# Design review of a minibinder against a MEDS domain-containing protein

The starting design was a helical minibinder of 74 residues that lay with its second and third helices against a MEDS domain-containing protein from Pseudonocardiales. All structures and binding outcomes here were computed, and none came from an assay.

Target sequence: MAASMTMGLPGVRLRPGDHICAFYRGPEQRDALLVPYLREGLRAGDMCLCVTDDPAAETAVIDLLAESVSDPELARGCLRSTDSESTYLADGCFVIDRMLAFWETEVGGAVTRDGFASVRSVGEMTWALSGRPGVEGLLSYESRLNDFLPRYPLVALCLYDLERFSDGELVVEILQTHPAVLIGGQLVENPWYTDPHDYLGRRPATAS

Starting design: MDKKQIQKYIDLLKKSAEDLNPEEAKFFYIFIKILELKSGDPEKLQNAIKYFLEKYKEKYPDSYDKFIEKLKKL

Computed backbone of the complex, before any changes:
Amino acid sequence: MAASMTMGLPGVRLRPGDHICAFYRGPEQRDALLVPYLREGLRAGDMCLCVTDDPAAETAVIDLLAESVSDPELARGCLRSTDSESTYLADGCFVIDRMLAFWETEVGGAVTRDGFASVRSVGEMTWALSGRPGVEGLLSYESRLNDFLPRYPLVALCLYDLERFSDGELVVEILQTHPAVLIGGQLVENPWYTDPHDYLGRRPATAS
Amino acid sequence: MDKKQIQKYIDLLKKSAEDLNPEEAKFFYIFIKILELKSGDPEKLQNAIKYFLEKYKEKYPDSYDKFIEKLKKL
């Protein structure tokens, strides 16, 4: 059961605006989520965007790209990889509106210029623990994504390594910003979720 | 406090969840899985459990009261 549920949400079609947080421990579990998610995106003909800082994840992405050269079903999609220093932490700081503009540009390019019907993103969120200016905006960003994503043919998977995200209060706050959770090999509709209006209206200005 | 105490708490949560409706069962399932995945600071895990109980009470106050009575018996 667990293995079949980590193969990119079997039996359940992803919809524009789906916003999923995944909790796992360590790079082996991460890649067991990351690779099937991207592979299913390629098979679906999606533009797939991956943001990772871990060389092991980059290697897994390169291996998938190599596989896609020789597999006609995977060649239907496209896969690009980048890092947090080029995206979330552009110019050394995190700015929510700049990151939302980044996604809008990538989706707009994929749809209008390159002809993709949908875009699938996945990002490792460990950059938020870096102490860089602006990273305290993580929860506000995640919450605002829920108003942003339905406007675009974009699905987002946010990867949270619980070996790194050790603060249980922060983890519970992350839960409140995602309508769906991938955990224990299952995608679960998340009753912890709080819509952006209510979540952002209750939070103090300070980050966790 | 250590892995043994956390596992005992996880076992109590699993037992308590057997009587819950599907939405509350998902609420518990997600938190139980998070506890199983964490190997962090025991003090931070105690804080997470406290925060879980506060949110559970806020969202499902009648079920919270029954849950607390179960914990007192165990």
């Amino acid at each position: 059961m667990a293995a079949s549920m980590t193969m990119g949400l079997p039996g359940v079609r992803l919809r524009p605006g789906d916003h999923i947080c995944a909790f796992y421990r360590g790079p082996e579990q991460r890649d067991a989520l990351l690779v099937p998610y991207l592979r299913e995106g390629l098979r679906a003909g999606d533009m797939c965007l991956c943001v990772t800082d871990d060389p092991a994840a980059e290697t897994a992405v390169i291996d998938l790209l190599a596989e896609s050269v020789s597999d006609p079903e995977l060649a239907r999609g496209c896969l690009r990889s980048t890092d947090s220093e080029s995206t979330y932490l552009a110019d050394g700081c995190f700015v929510i509106d700049r990151m939302l503009a980044f996604w809008e540009t990538e989706v707009g390019g994929a749809v209008t210029r390159d002809g993709f019907a949908s875009v699938r993103s996945v990002g490792e969120m460990t950059w938020a623990l870096s102490g860089r200016p602006g990273v305290e905006g993580l929860l506000s960003y995640e919450s605002r994504l829920n108003d942003f994503l339905p406007r675009y043919p974009l699905v987002a998977l946010c990867l949270y390594d619980l070996e790194r995200f050790s603060d249980g209060e922060l983890v519970v706050e992350i839960l409140q910003t995602h309508p769906a959770v991938l955990i224990g090999g299952q995608l679960v509709e998340n009753p912890w979720y709080t819509d952006p209006h209510d979540y952002l209206g209750r939070r103090p200005a300070t980050a966790s | 406090m250590d892995k043994k105490q956390i596992q005992k708490y996880i076992d109590l949560l699993k037992k308590s969840a057997e009587d819950l409706n599907p939405e509350e069962a998902k609420f518990f399932y997600i938190f139980i899985k998070i506890l199983e995945l964490k190997s962090g600071d025991p003090e931070k895990l105690q804080n997470a459990i406290k925060y879980f109980l506060e949110k559970y009470k806020e969202k499902y106050p009648d079920s919270y009261d029954k849950f607390i009575e179960k914990l007192k018996k165990l």

Along binder helix 2, Phe27 and Phe31 met the target's Trp192, while Ile30, Ile34 and Leu37 covered a nonpolar surface that included target Phe23, Leu162, Leu175, Ile183 and Val188. Binder helix 3 ran past target Gly168 to Glu173 and reached Trp192 through Phe52 and Lys55. Each candidate was made from the best design so far, called the parent, and compared with it.

## L37I

Binder Leu37, in helix 2, touched target Phe23, Leu162 and Ile183, and its backbone hydrogen-bonded to Arg25. For L37I, the predicted outcome was a loss of affinity, and the swap was dropped. Isoleucine kept those contacts and added packing against target Tyr24 and Arg25, so the contacts did not explain the loss. Its branching near the backbone may have suited the helix less well.

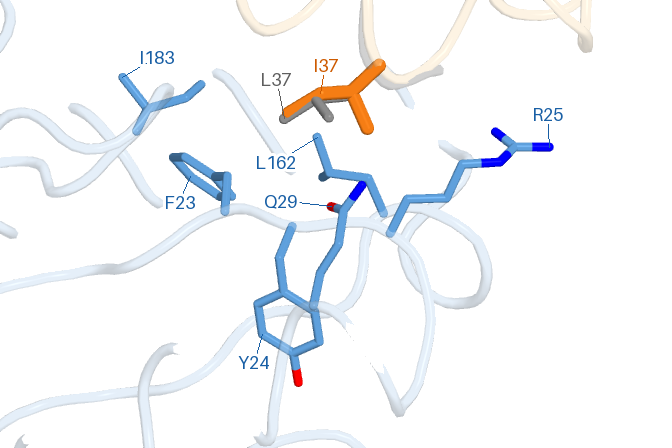
L37I is shown near target Phe23, Leu162 and Ile183, with the old side chain gray, the new one orange and target residues blue. Each close-up shows one of several predicted models, with close polar atoms joined by dashes; the description keeps to bonds found in a majority of the models.

## K26R

Binder Lys26, in helix 2, lay against target Val188 and Pro191 and formed a salt bridge with Glu189. Here K26R raised predicted binding and was carried forward. Arginine kept the nonpolar contacts, while packing and a hydrogen bond to the Glu189 backbone replaced the salt bridge. Its broad guanidinium group probably reached that backbone more easily.

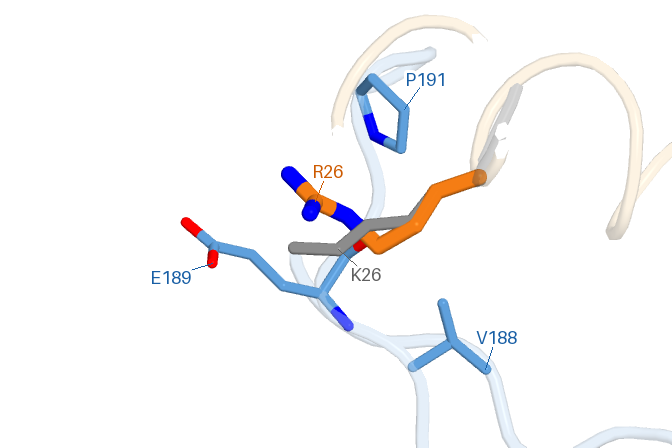
K26R is shown beside target Val188, Glu189 and Pro191.

## F52M

Binder Phe52, in helix 3, rested on target Trp192. With F52M, modelled binding improved over the parent, and the swap was kept. Methionine touched target Val172 as well as Trp192, and binder Asn47 gained a hydrogen bond to the backbone of target Gly168. The flexible side chain may have let helix 3 settle more snugly.

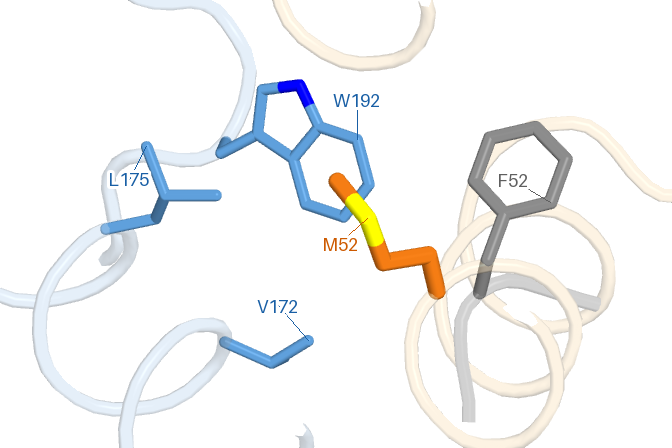
F52M is shown with target Val172, Leu175 and Trp192.

## I30W

Binder Ile30, in helix 2, sat among target Leu175, Val181, Val188, Asn190 and Trp192. In terms of predicted binding, I30W was a large step backward, and the parent stayed. The candidate could not be placed reliably on the target, so its contacts were unknown. An indole was probably too bulky for so enclosed a site.

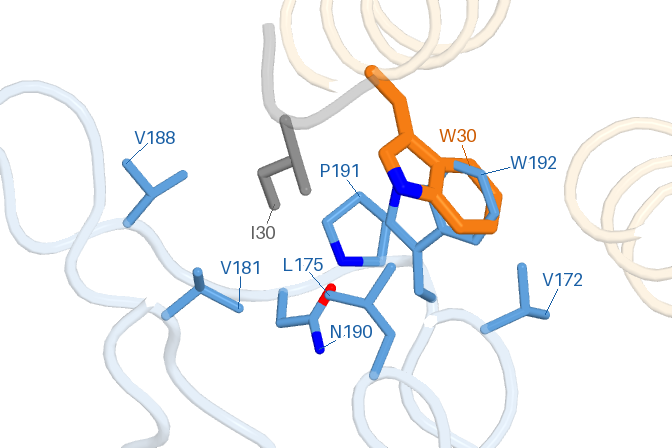
I30W is laid onto the parent's pose among target Leu175, Val181, Val188 and Trp192.

## D19E

Binder Asp19, in helix 1, had no lasting contact with the target. For D19E, the prediction was essentially unchanged affinity, and the swap was not kept. Glutamate likewise found no partner. A salt bridge appeared elsewhere, between binder Glu58 and target Arg202, without evident benefit.

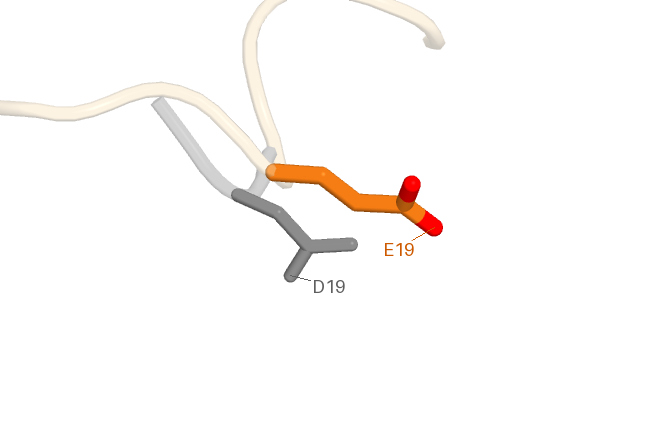
D19E is shown with no target residue close enough to draw.

## F27W + L37I

Binder Phe27, in helix 2, lay against target Pro191 and Trp192, while Leu37 covered the patch around target Phe23. Here F27W + L37I sharply lowered predicted binding and was discarded. Trp27 kept the packing but lost the backbone hydrogen bond to Trp192, and Ile37 sat much as in the earlier candidate. Binder Ile30 and Phe31 lost target Val188 and Trp192, respectively. The larger ring may have shifted the helix, although L37I had already been unfavorable alone.

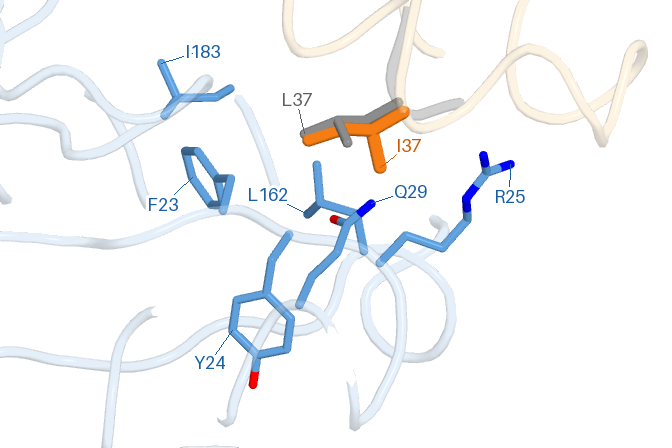
The L37I swap is shown with target Phe23, Tyr24, Arg25, Leu162 and Ile183.

## Y29F + K38Y + K55F

In binder helix 2, Tyr29 touched target Ile183, Gln186 and Val188 and hydrogen-bonded to the Ile183 backbone, while Lys38 bonded to the backbone of target Ser166. In helix 3, Lys55 bonded to target Gln176 and touched Trp192, close to the positive Arg202. With Y29F + K38Y + K55F, computed binding improved, and this candidate became the parent.

Phe29 retained only target Gln186 and Val188. Tyr38 lay against target Leu162 and Ser166 and hydrogen-bonded to the Phe165 backbone, while Phe55 met target Val172, Gln176 and Trp192. Added packing and relief of charge repulsion plausibly outweighed the lost hydrogen bonds, but no swap was tested separately.

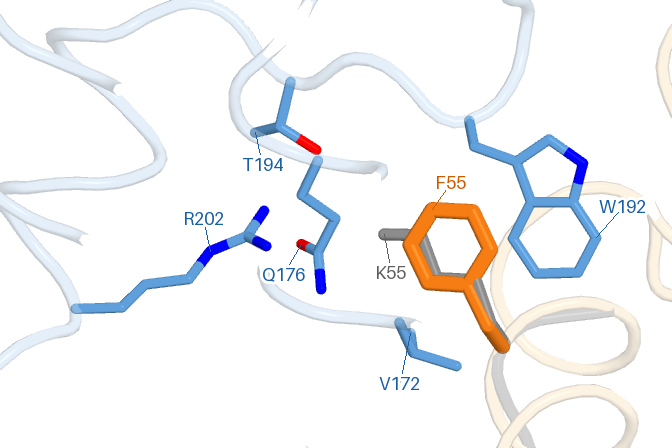
The K55F swap is shown with target Val172, Gln176, Trp192 and Arg202.

## F28L + F31M

In binder helix 2, Phe28 made no consistent target contact, and Phe31 touched target Trp192. In terms of predicted binding, F28L + F31M was an improvement over the parent, and both swaps were kept. Leu28 stayed off the target and Met31 still met Trp192, so the contacts offered no explanation. A better fit around the indole or within the binder was possible.

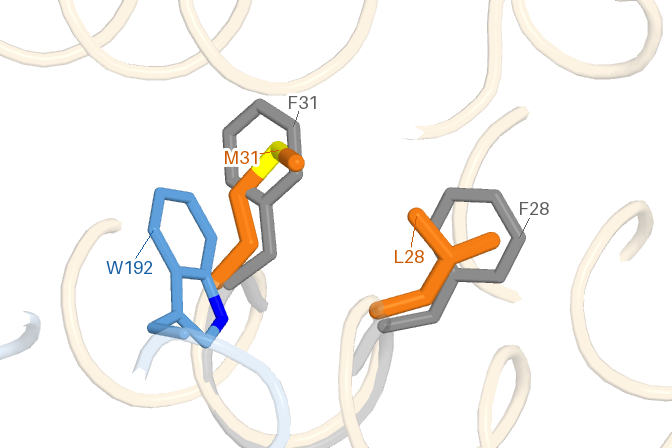
F28L + F31M is shown with target Trp192.

## S39G

Binder Ser39, in the loop after helix 2, hydrogen-bonded through its backbone to target Arg25. For S39G, the predicted outcome was no real change in affinity, and serine stayed. Glycine only grazed Arg25, which suggested that the bond contributed little.

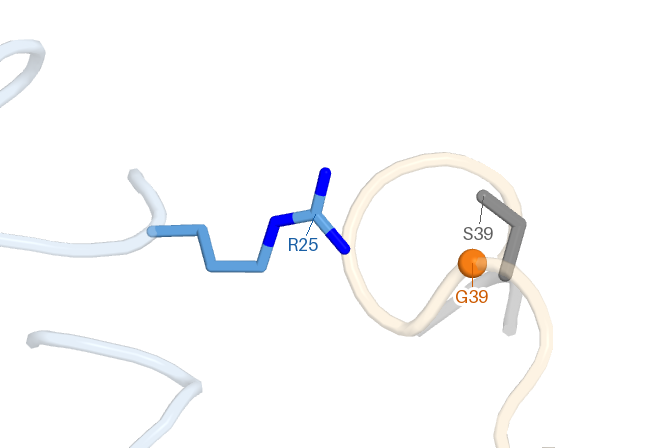
S39G is shown beside target Arg25.

## F27A + Y38S

Binder Phe27 rested on target Pro191 and Trp192, and binder Tyr38 engaged target Leu162, Phe165 and Ser166. Here F27A + Y38S greatly lowered modelled binding and was dropped. Ala27 kept the same partners with far less surface, while Ser38 lost the hydrogen bond and scarcely reached Leu162. Removing the rings probably left the interface underfilled, though their shares could not be separated.

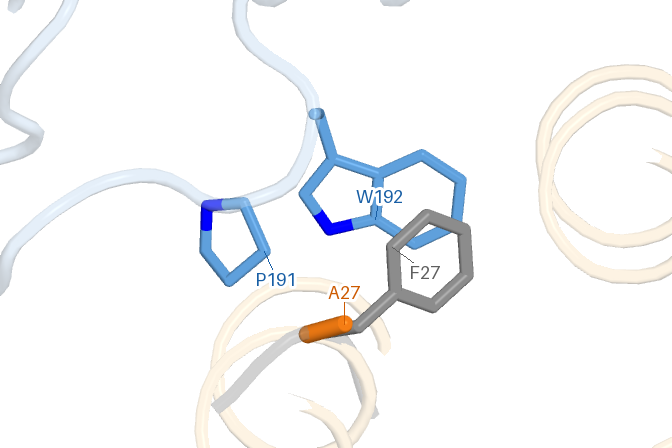
The F27A swap is shown against target Pro191 and Trp192.

## L37W + Y60F

Binder Leu37 contacted target Phe23, Tyr24, Arg25, Leu162 and Ile183, while Tyr60, in a binder loop, just brushed target Pro191. With L37W + Y60F, predicted binding deteriorated severely, and the parent was retained. Trp37 held only Arg25 and Leu162, and Phe60 had no stable contact. Binder Ile34 and Tyr38 also lost target Phe23 and Leu162, respectively. The indole may have pried this end of helix 2 away, although it was not tested alone.

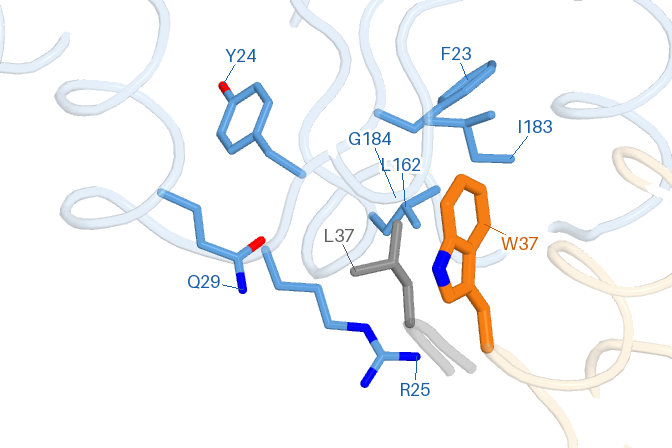
The L37W swap is shown with target Phe23, Arg25, Leu162 and Ile183.

## K57E

Binder Lys57, in helix 3, had no regular partner on the target. In terms of computed binding, K57E was neither a gain nor a loss, and it was not adopted. Glutamate also stayed clear, which probably explained why reversing the charge mattered so little.

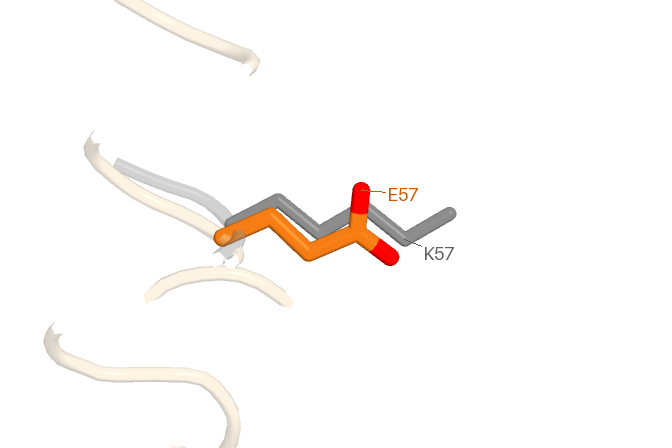
K57E is shown with no target residue in drawing range.

## D62E

Binder Asp62, in helix 4, lay outside the interface. For D62E, the predicted outcome was about the same affinity, and the parent stayed. The longer side chain carried the same charge and still did not engage the target.

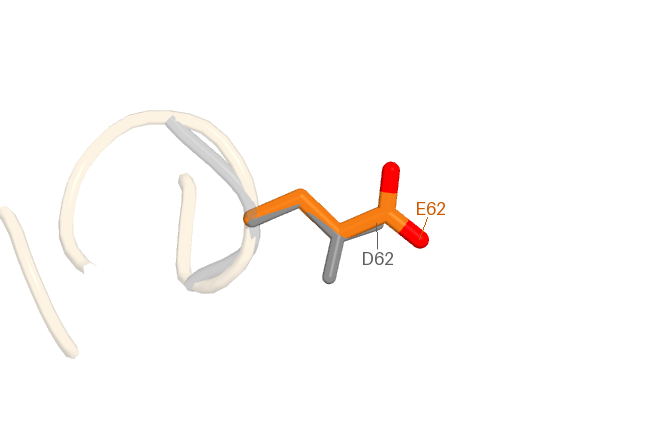
D62E is shown without any nearby target residue.

## F27N + F29E

Binder Phe27 covered target Pro191 and Trp192, and binder Phe29 touched target Val188. Here F27N + F29E lowered predicted binding by a wide margin and was rejected. Asn27 kept its contacts and added a hydrogen bond to Trp192, but Glu29 disengaged, and binder Arg26 and Ile30 lost some packing. The new bond apparently could not make up for the missing nonpolar surface.

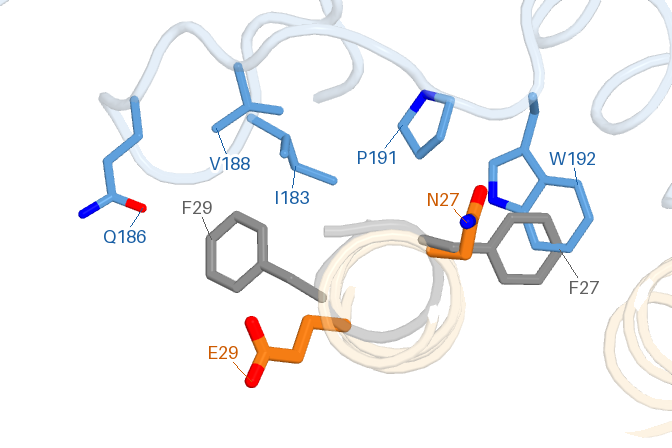
F27N + F29E is shown with target Gln186, Val188, Pro191 and Trp192.

## Q7E

Binder Gln7, in helix 1, made no persistent target contact. With Q7E, modelled binding held steady versus the parent, which was retained. Glutamate made none either, so its charge was presumably too remote to matter.

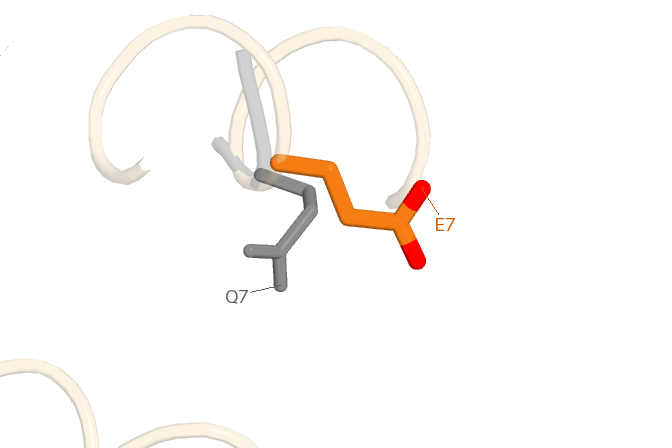
Q7E is shown with no target residue near enough to include.

## K44A + E58K

In binder helix 3, Lys44 touched target Ser166, and Glu58 skimmed target Arg202. In terms of predicted binding, K44A + E58K was neither a gain nor a loss, and neither swap was kept. Ala44 still reached Ser166, while Lys58 had no lasting contact. Both positions seemed peripheral.

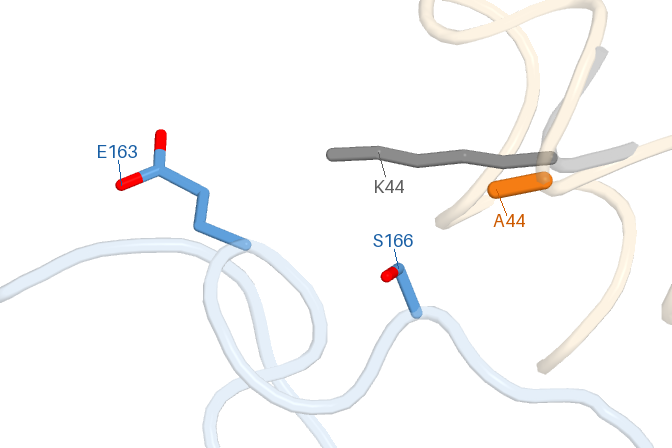
The K44A swap is shown near target Glu163 and Ser166.

## F27Y

Binder Phe27 sat against target Pro191 and Trp192, with a backbone hydrogen bond to the latter. For F27Y, the predicted outcome was a loss of affinity, and phenylalanine stayed. Tyrosine preserved those contacts, but binder Ile30 lost target Val188, and binder Lys59 lost its hydrogen bond to the Pro191 backbone. Making room for the hydroxyl may have nudged these neighbors out of place.

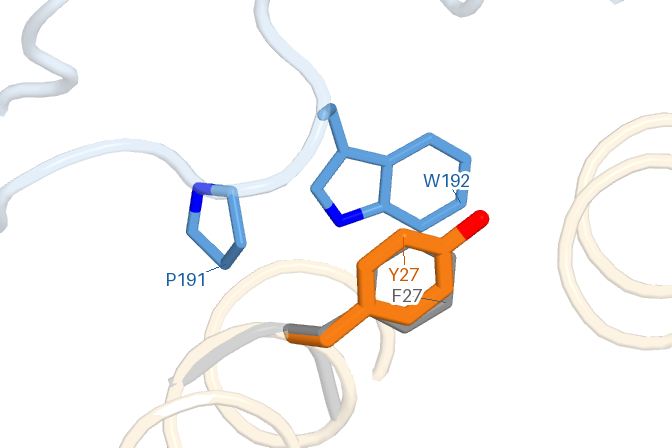
F27Y is shown beside target Pro191 and Trp192.

## F29Q + M31L + N47K

Binder Phe29 and Met31 touched target Val188 and Trp192, respectively, and Asn47 in helix 3 hydrogen-bonded to the backbone of target Gly168. Here F29Q + M31L + N47K steeply lowered computed binding and was discarded. Gln29 disengaged, Leu31 hardly reached Trp192, and Lys47 traded the hydrogen bond for contact with target Glu169. Binder Arg26 also lost a salt bridge it had made with target Glu189 in the parent. Several weakened contacts probably added up, and no single swap could be blamed.

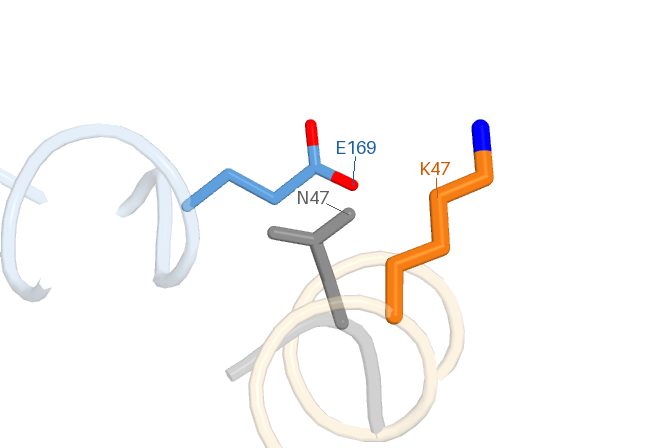
The N47K swap is shown near target Glu169, with the parent laid onto the new pose.

## The final design and what the target favors

The best design carried K26R + F28L + Y29F + F31M + K38Y + F52M + K55F and was predicted to bind far better than the start, with a confidently modelled interface.

Final design: MDKKQIQKYIDLLKKSAEDLNPEEARFLFIMIKILELYSGDPEKLQNAIKYMLEFYKEKYPDSYDKFIEKLKKL

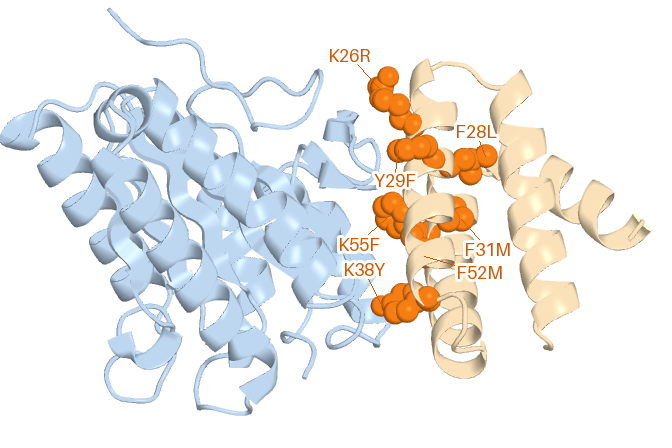
The final complex is shown with the target pale blue, the binder pale orange and side chains that differ from the start as orange spheres.

The predictions favored a closely fitted nonpolar face on binder helix 2: Phe27 against target Pro191 and Trp192, Ile30 between target Leu175 and Val188, and Leu37 beside target Phe23 and Leu162. Binder Ile34 completed this face but was never varied. Around target Trp192 and Val172, flexible Met52 was preferred to phenylalanine, while binder Met31 and Phe55 arrived in favorable combinations.

At the edges, the predictions favored binder Arg26 beside target Glu189 and, as part of a group, aromatic Phe29 and Tyr38. Binder Arg26, Tyr38, Asn47 and Lys59 all hydrogen-bonded to the target's backbone, suggesting that donors suited this rim.

The predictions argued directly against tryptophan at binder position 30, isoleucine at 37 and tyrosine at 27. Combined swaps also cautioned against tryptophan at 27 or 37, and against replacing the rings at 27, 29 and 38 with small or polar side chains. Swaps to glutamate away from the interface brought no predicted benefit.